Engineer: The target is SsuR, an HTH-type transcriptional regulator from Burkholderia cenocepacia.

Target sequence: MNFQQLRFVREAVRQNMNLTEVANVLYTSQSGVSKQIKDLEDELGVDIFIRRGKRLTGLTEPGKAVHQLIERMLLDAENLRRVARQFADQDSGHLVVATTHTQARYALPKVIRQFTDVFPKVHLALRQGSPQQIAQMILNGEADLGISTEALDRYPDIVTFPCYSWHHTVVVPKGHPLVGRENLTLEEIAEYPIITYDQDFTGRSHIDQAFTQAGAVPDVVLTAIDADVIKTYVELGMGIGVVAAMAYDPQRDTGLVALDTQHLFEASTTRVGLRKGAFLRAYAYRLIEMFAPHLNEAEIAGLLREAV

Starting binder: PSEAQRQYAADVEYLSPTGPQLLRITRELLEAGDYDGGRLVYRIFLRNQAAFQRRIARLEREIAAE

Backbone model:
């Protein structure tokens, strides 16, 4: 048994049993992948995969249990390397943060500046994506941590920690009829065409829930994944915008007015997500503390060990 | 002025320049050969027109009831 055989099993599951894709991802031949998986099955005395002819079609019952153990073993192999690097060179390395456009654009810049001042030898990479893509980057080890909404809570192999709460707000062009109105309701807001986030992005479900609970049906005429695009089309007069409140800056967004509407939307929570059982470098904990000062390394590390 | 009268005036004041702006953008996109973009903006113009038309009709009824 060797780690290459374990990687082939893991990748076969990730690639939906397509061994040609496994070979492509891992820079080897399909026949070599197939042979190594078969050799592992022979050594273990059980079939991991169900076969139809020469094709793999799924996991056997023992294959499900073996696959879970293989995932843990490969995670611990990664942890071993991270521990070694931490002792060998405490202040250098790579840190990959998977996040949303909203967090990368409006929440992280001050934190990133602070981090790079303290850790100039750490190569920091921001990877942007949907909540599902962020979760996959965490689970696959492509990112060391993710920053997103409550949506990360859906993934049982991700442990999440709350960072801060925020609300959506309504932004309109200067001179819009809603400017200066007191006690606005979602029914009044729904009378105008709306520009907001795509499904699954930046708390869109809380926006939809708010209108449903108010008995209003919003006319969403345009959607985007980021607030910069939303605001651009609002400024052109194409509708009114619903954005995360941090996306509005009166110093920069001089063509827009934010309405007093944050209380009309349920609070959303930004969360840090970590893979269960992962070892984090000291500088990764320092980034988390800079982003969310109420979180501390001892508590996070303890919960990561318990969540296994 | 009543609240309905103030809202009526604000709607008219806002729509007067905004409608022509969306039509201008529509024409520019069509002239540039961006027919998908032009159709999108024109449909949004129509949805804005319909929204304000419904509001104006409601506000006129409220004013008449005063």
């Amino acid at each position: 048994m060797n780690f290459q055989q374990l990687r082939f099993v893991r990748e076969a599951v990730r690639q939906n049993m397509n061994l040609t894709e496994v070979a492509n991802v891992l820079y080897t031949s399909q026949s070599g992948v197939s042979k190594q998986i078969k050799d592992l099955e022979d050594e273990l005395g059980v079939d991991i995969f169900i076969r139809r002819g020469k094709r793999l079609t799924g996991l056997t019952e023992p294959g499900k249990a073996v696959h879970q153990l293989i995932e843990r073993m490969l995670l611990d192999a990664e942890n071993l390397r991270r521990v070694a690097r931490q002792f060998a060179d405490q202040d250098s390395g790579h840190l990959v943060v998977a996040t949303t456009h909203t967090q990368a654009r409006y929440a992280l810049p001050k934190v990133i500046r602070q981090f790079t001042d303290v850790f100039p030898k750490v190569h920091l990479a921001l990877r942007q994506g949907s909540p599902q893509q962020i979760a996959q980057m965490i689970l696959n080890g492509e990112a060391d941590l993710g920053i997103s909404t409550e949506a990360l809570d859906r993934y049982p192999d991700i442990v999440t920690f709350p960072c801060y709460s925020w609300h959506h707000t309504v932004v309109v062009p200067k001179g819009h009829p809603l400017v200066g109105r007191e006690n606005l309701t979602l029914e009044e807001i729904a009378e105008y065409p709306i520009i907001t986030y795509d499904q699954d992005f930046t708390g869109r479900s809380h926006i939809d829930q708010a209108f449903t609970q108010a008995g209003a049906v919003p006319d969403v005429v345009l959607t985007a994944i980021d607030a910069d695009v939303i605001k651009t089309y609002v400024e052109l007069g194409m509708g009114i915008g619903v954005v995360a409140a941090m996306a509005y800056d009166p110093q920069r967004d001089t063509g827009l007015v934010a309405l007093d509407t944050q209380h009309l939307f349920e609070a959303s929570t930004t969360r840090v997500g970590l893979r269960k059982g992962a070892f984090l470098r000291a500088y990764a904990y320092r980034l988390i503390e800079m982003f969310a000062p109420h979180l501390n390394e001892a508590e996070i590390a303890g919960l990561l060990r318990e969540a296994v | 002025p009543s609240e309905a009268q103030r809202q009526y005036a604000a709607d008219v004041e806002y729509l007067s320049p905004t409608g022509p702006q969306l039509l201008r953008i529509t024409r520019e996109l069509l002239e540039a050969g961006d027919y998908d973009g032009g159709r999108l903006v024109y449909r949004i113009f129509l949805r804005n027109q319909a929204a304000f038309q419904r509001r104006i009709a409601r506000l006129e009824r409220e004013i008449a009831a005063e």

Analyst: All structures and binding outcomes here are computed, and none has experimental support.

Engineer: For the first step, does D11E leave the target bound more firmly?

Analyst: Yes, more firmly in the prediction. In the binder's first helix, D11 only grazes target P177 and Y192. Glutamate rests against both and hydrogen-bonds to Y192, probably thanks to its extra reach. Binder T18 loses contact with target G237, but D11E becomes the baseline.

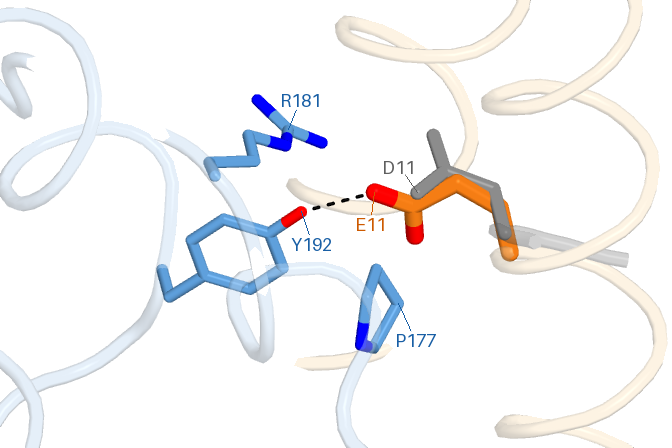
D11E beside target P177, R181 and Y192, with the old side chain gray, the new one orange and target residues blue. In every panel, a dashed line is a polar contact in that particular model; only those that persist from model to model count as bonds in the text.

Engineer: True or false: E11K binds less tightly than the baseline.

Analyst: True, far less tightly as modelled, with no reliable placement on the target. Lysine removes the carboxylate that bonds to target Y192 and may be repelled by target R181 nearby.

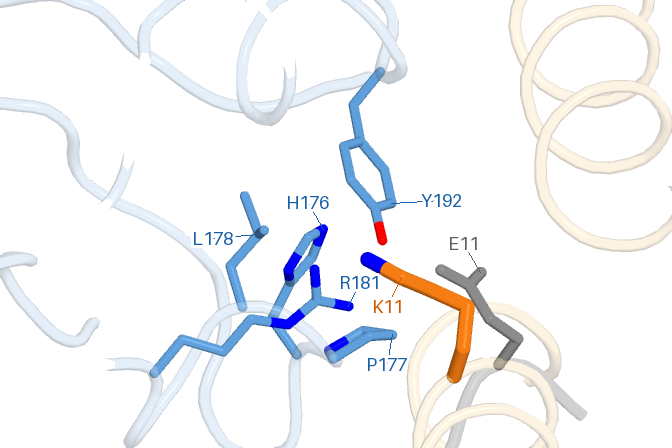
E11K laid onto the earlier pose, near target P177, R181 and Y192.

Engineer: Can R55M, in the second helix, be regarded as beneficial?

Analyst: No, it is predicted to be detrimental. Methionine still lies against target E191 and Y192 but cannot make arginine's hydrogen bond to the E191 backbone. That may contribute, though binder T18 regains target G237. R55 stays.

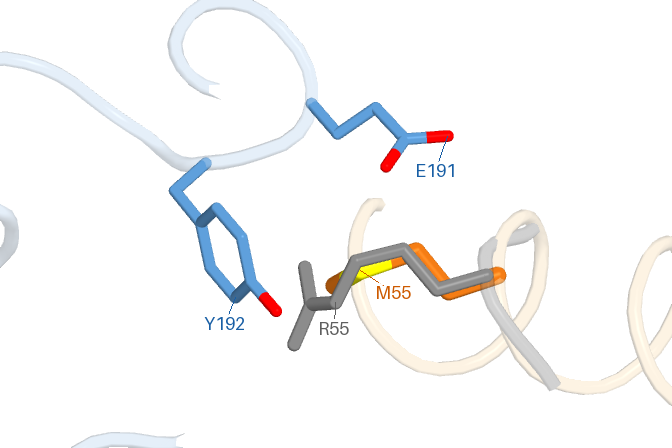
R55M with target E191 and Y192.

Engineer: Does I25M lose affinity?

Analyst: Yes, a great deal of predicted affinity. Binder I25, in the first helix, touches target L236, and methionine adds target M238. The contacts don't explain the drop; perhaps a long, flexible chain fits less well than a compact, branched one.

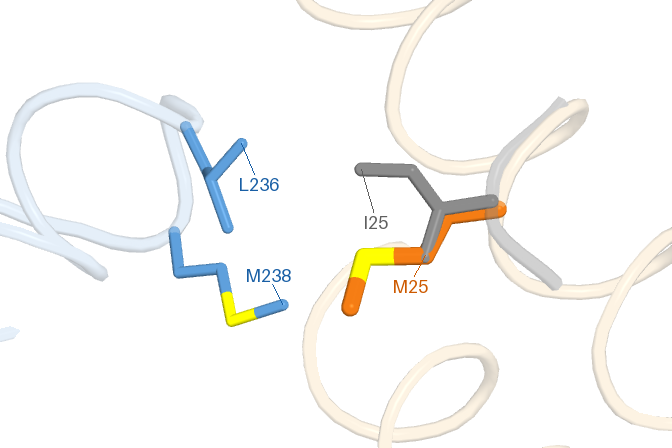
I25M with target L236 and M238.

Engineer: Before E11P goes on an order sheet, does it hurt binding?

Analyst: Yes, predicted binding suffers badly, and the complex becomes uncertain. Proline cannot supply glutamate's hydrogen bond to target Y192, and it likely distorts the binder's helix.

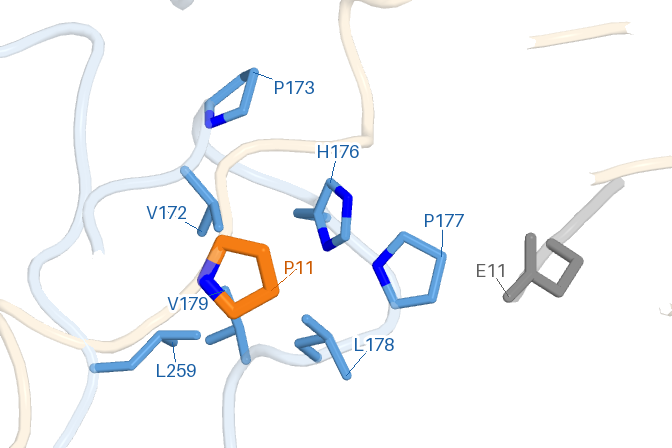
E11P laid onto the earlier pose, near target P173, H176 and P177.

Engineer: I'm curious whether E11N holds the target more firmly.

Analyst: No, less firmly in the model. Asparagine keeps target P177 but loses Y192, apparently too short, like the original aspartate. Elsewhere, binder A51 leaves target P193, while binder E3 and T18 pick up target R181 and G237, respectively. E11 stays.

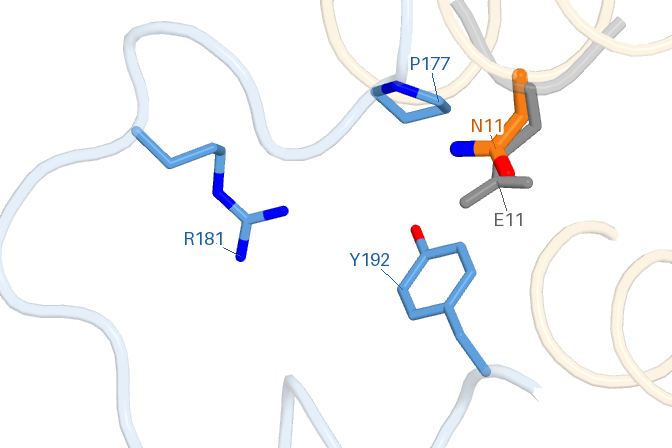
E11N with target P177, R181 and Y192.

Engineer: True or false: I25V binds less tightly.

Analyst: False; predicted binding is roughly equal. The smaller valine only brushes target L236, and binder V41 loses target M238, so these contacts seem to have some slack. The baseline keeps I25.

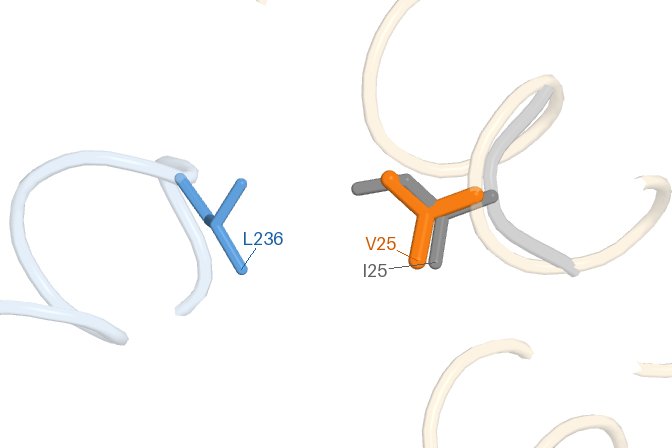
I25V with target L236.

Engineer: Is R58E beneficial for engaging the target?

Analyst: No, it is computed to be very detrimental, leaving no trustworthy binding arrangement. Binder R58, in the second helix, forms a salt bridge with target E191. Glutamate presumably turns that attraction into repulsion.

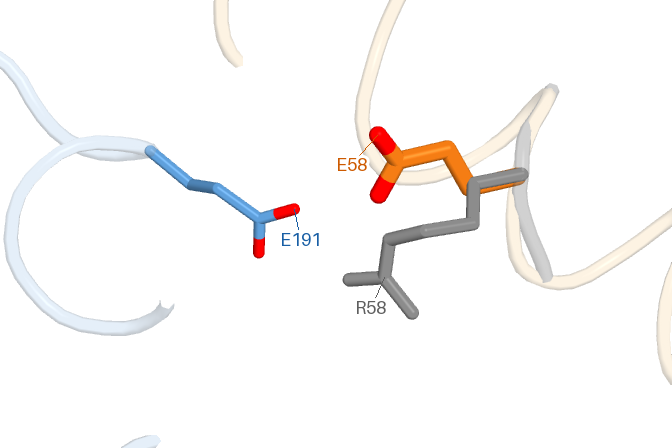
R58E laid onto the earlier pose, near target E191.

Engineer: Does I44F cost affinity?

Analyst: Yes, the predicted loss is large. Binder I44, in the second helix, nestles against target V221 and M238. Phenylalanine keeps both and adds target L222. Binder T18 regains target G237, but binder I25 loses target L236. The bulky ring may shift how the helices sit.

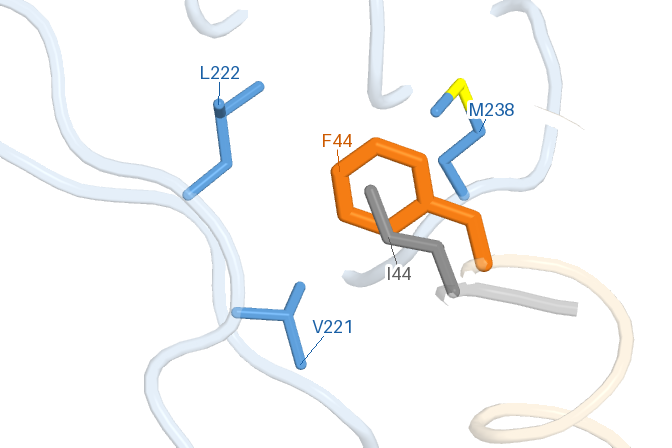
I44F with target V221, L222 and M238.

Engineer: Would R55I hurt binding?

Analyst: No, it is predicted to help, and it joins E11 in the baseline. Isoleucine gives up the hydrogen bond to target E191's backbone but still leans on E191 and Y192, while binder T18 regains target G237. Methionine does the same and fares worse, so that bond cannot explain both results. Isoleucine's stiffer, branched shape may fit better.

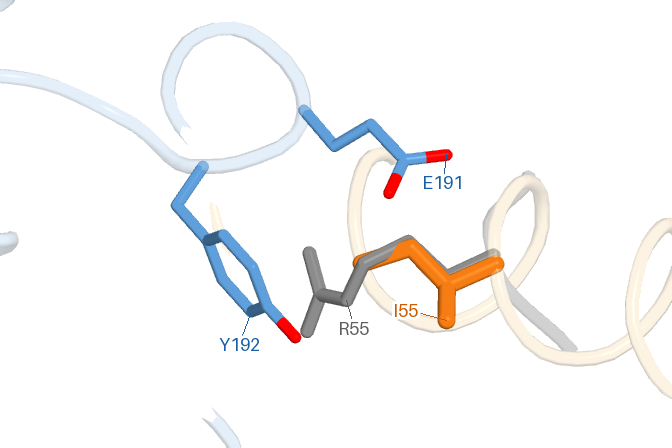
R55I with target E191 and Y192.

Engineer: Does L15W leave the target more firmly bound?

Analyst: Yes, more firmly by prediction, so W15 is carried forward too. Neither side chain at this first-helix position makes a lasting target contact, so the contacts offer no explanation. An effect on the binder's own fold is possible.

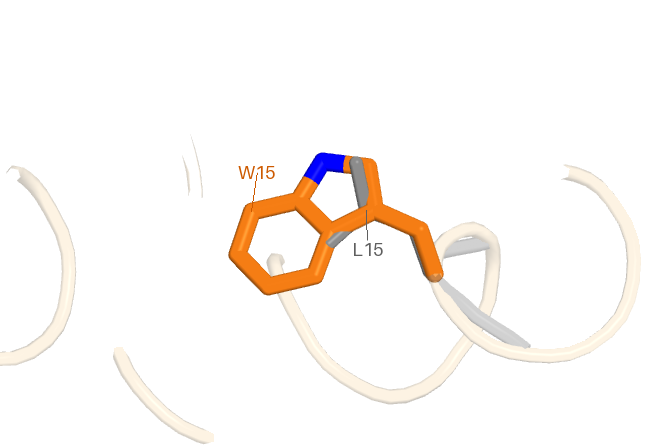
L15W, with no target residue close enough to draw.

Engineer: True or false: Y14E binds less tightly.

Analyst: True, much less tightly as predicted, with no dependable docking position. Binder Y14, in the first helix, lies against the target's P173, H176 and P177. Rings pair well with prolines, and a charged glutamate probably cannot replace that broad surface.

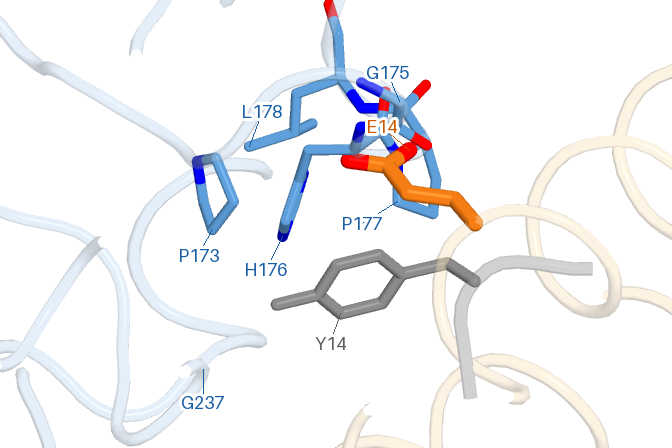
Y14E laid onto the earlier pose, near target P173, H176 and P177.

Engineer: Can R47Y count as beneficial?

Analyst: No, it is detrimental in the model. Binder R47, in the second helix, forms a salt bridge with target D219 and touches target V221. Tyrosine keeps only V221, which binder I44 now loses. Leaving D219 without a partner is a plausible cause.

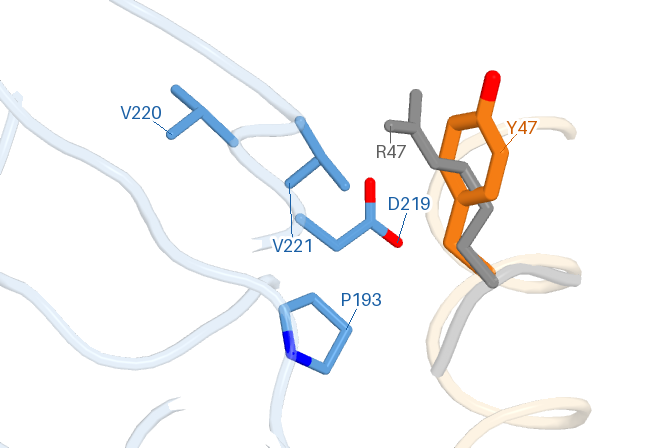
R47Y with target D219 and V221.

Engineer: Does I55E lose affinity?

Analyst: Yes, predicted affinity falls sharply. Glutamate still touches target Y192 but sets a negative charge beside target E191, likely repelling it. Binder R58 loses its salt bridge to E191 and approaches the like-charged target R181, and binder A51 leaves target P193. Binder R54 bonds to E191 instead, evidently without compensating.

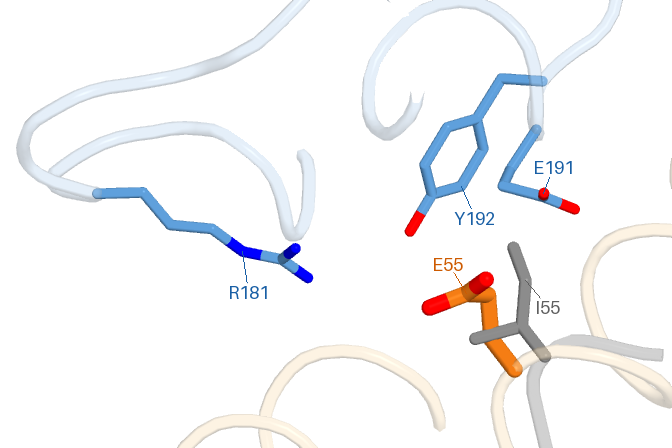
I55E with target R181, E191 and Y192.

Engineer: Before anyone orders Y42F, does it hurt binding?

Analyst: No, it is predicted to be essentially neutral. Neither ring at this second-helix position keeps contact with the target, so the hydroxyl seems dispensable for binding. Y42 stays.

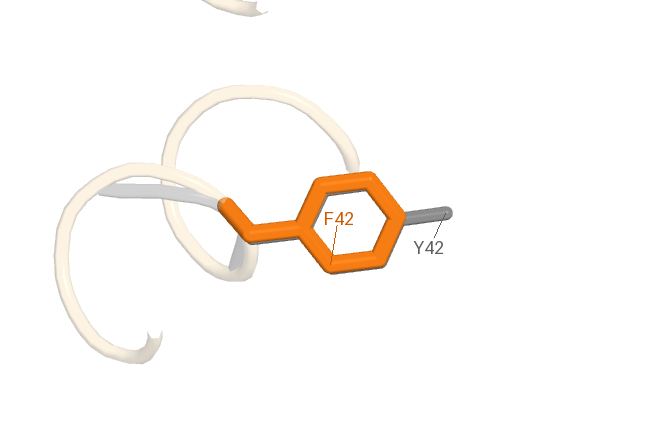
Y42F, with no target residue close enough to draw.

Engineer: Does R47H grip the target more firmly?

Analyst: No, about as firmly in the prediction. Histidine trades the salt bridge for a hydrogen bond to target D219 and touches both D219 and V221. Taken with tyrosine, this suggests a polar link to D219 matters more than a full charge. The baseline keeps R47.

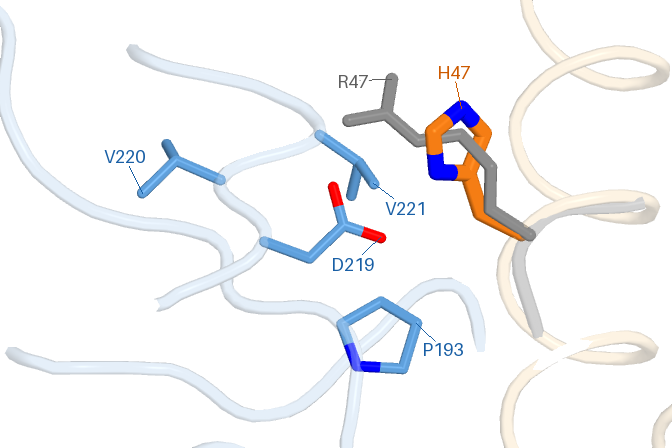
R47H with target D219 and V221.

Engineer: True or false: T18S binds less tightly.

Analyst: False; modelled binding is about equal. Without threonine's methyl group, this first-helix residue loses target G237, while binder R47 gains a hydrogen bond to the backbone of target V220. The G237 contact looks optional, and T18 stays.

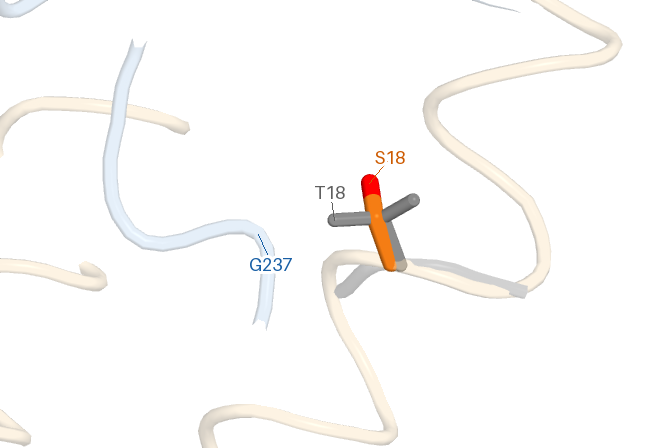
T18S with target G237.

Engineer: Which design comes out best overall?

Analyst: D11E+L15W+R55I, with a confidently modelled interface and predicted binding far better than the start. Here binder E11 also forms a salt bridge with target R181.

Final binder: PSEAQRQYAAEVEYWSPTGPQLLRITRELLEAGDYDGGRLVYRIFLRNQAAFQRIIARLEREIAAE

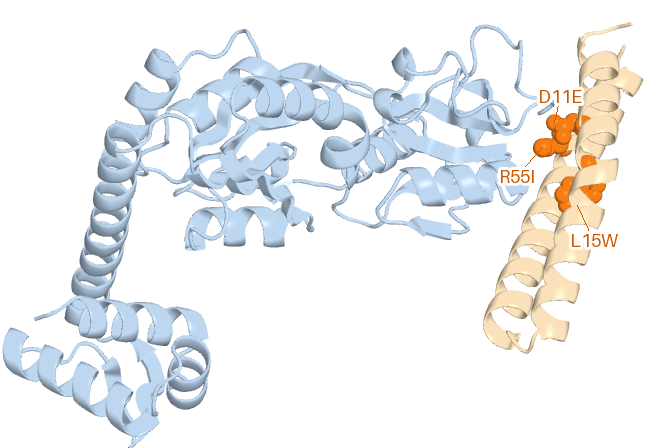
The final complex, with the target pale blue, the binder pale orange and the changed side chains as orange spheres.

Engineer: What does this target want from a binder?

Analyst: On the binder's first helix, the predictions favor glutamate at 11, reaching target Y192 and R181, and tyrosine at 14 against the target's prolines. They favor a compact, branched side chain at 25 by target L236, and tryptophan at 15 for reasons that remain unclear.

On the second helix, they favor isoleucine at 44 against target V221 and M238, arginine or histidine at 47 for target D219, isoleucine at 55 against target Y192, and arginine at 58 for target E191. Binder Q21 and N48 hydrogen-bond to the target's backbone, and L22 touches target M238, though no swap tests them.

The predictions argue against glutamate at binder 14, 55 or 58, lysine, proline or shorter side chains at 11, methionine at 25 or 55, and tyrosine at 47. They also disfavor phenylalanine at 44, where, as at 25, touching more of the target comes with much weaker predicted binding.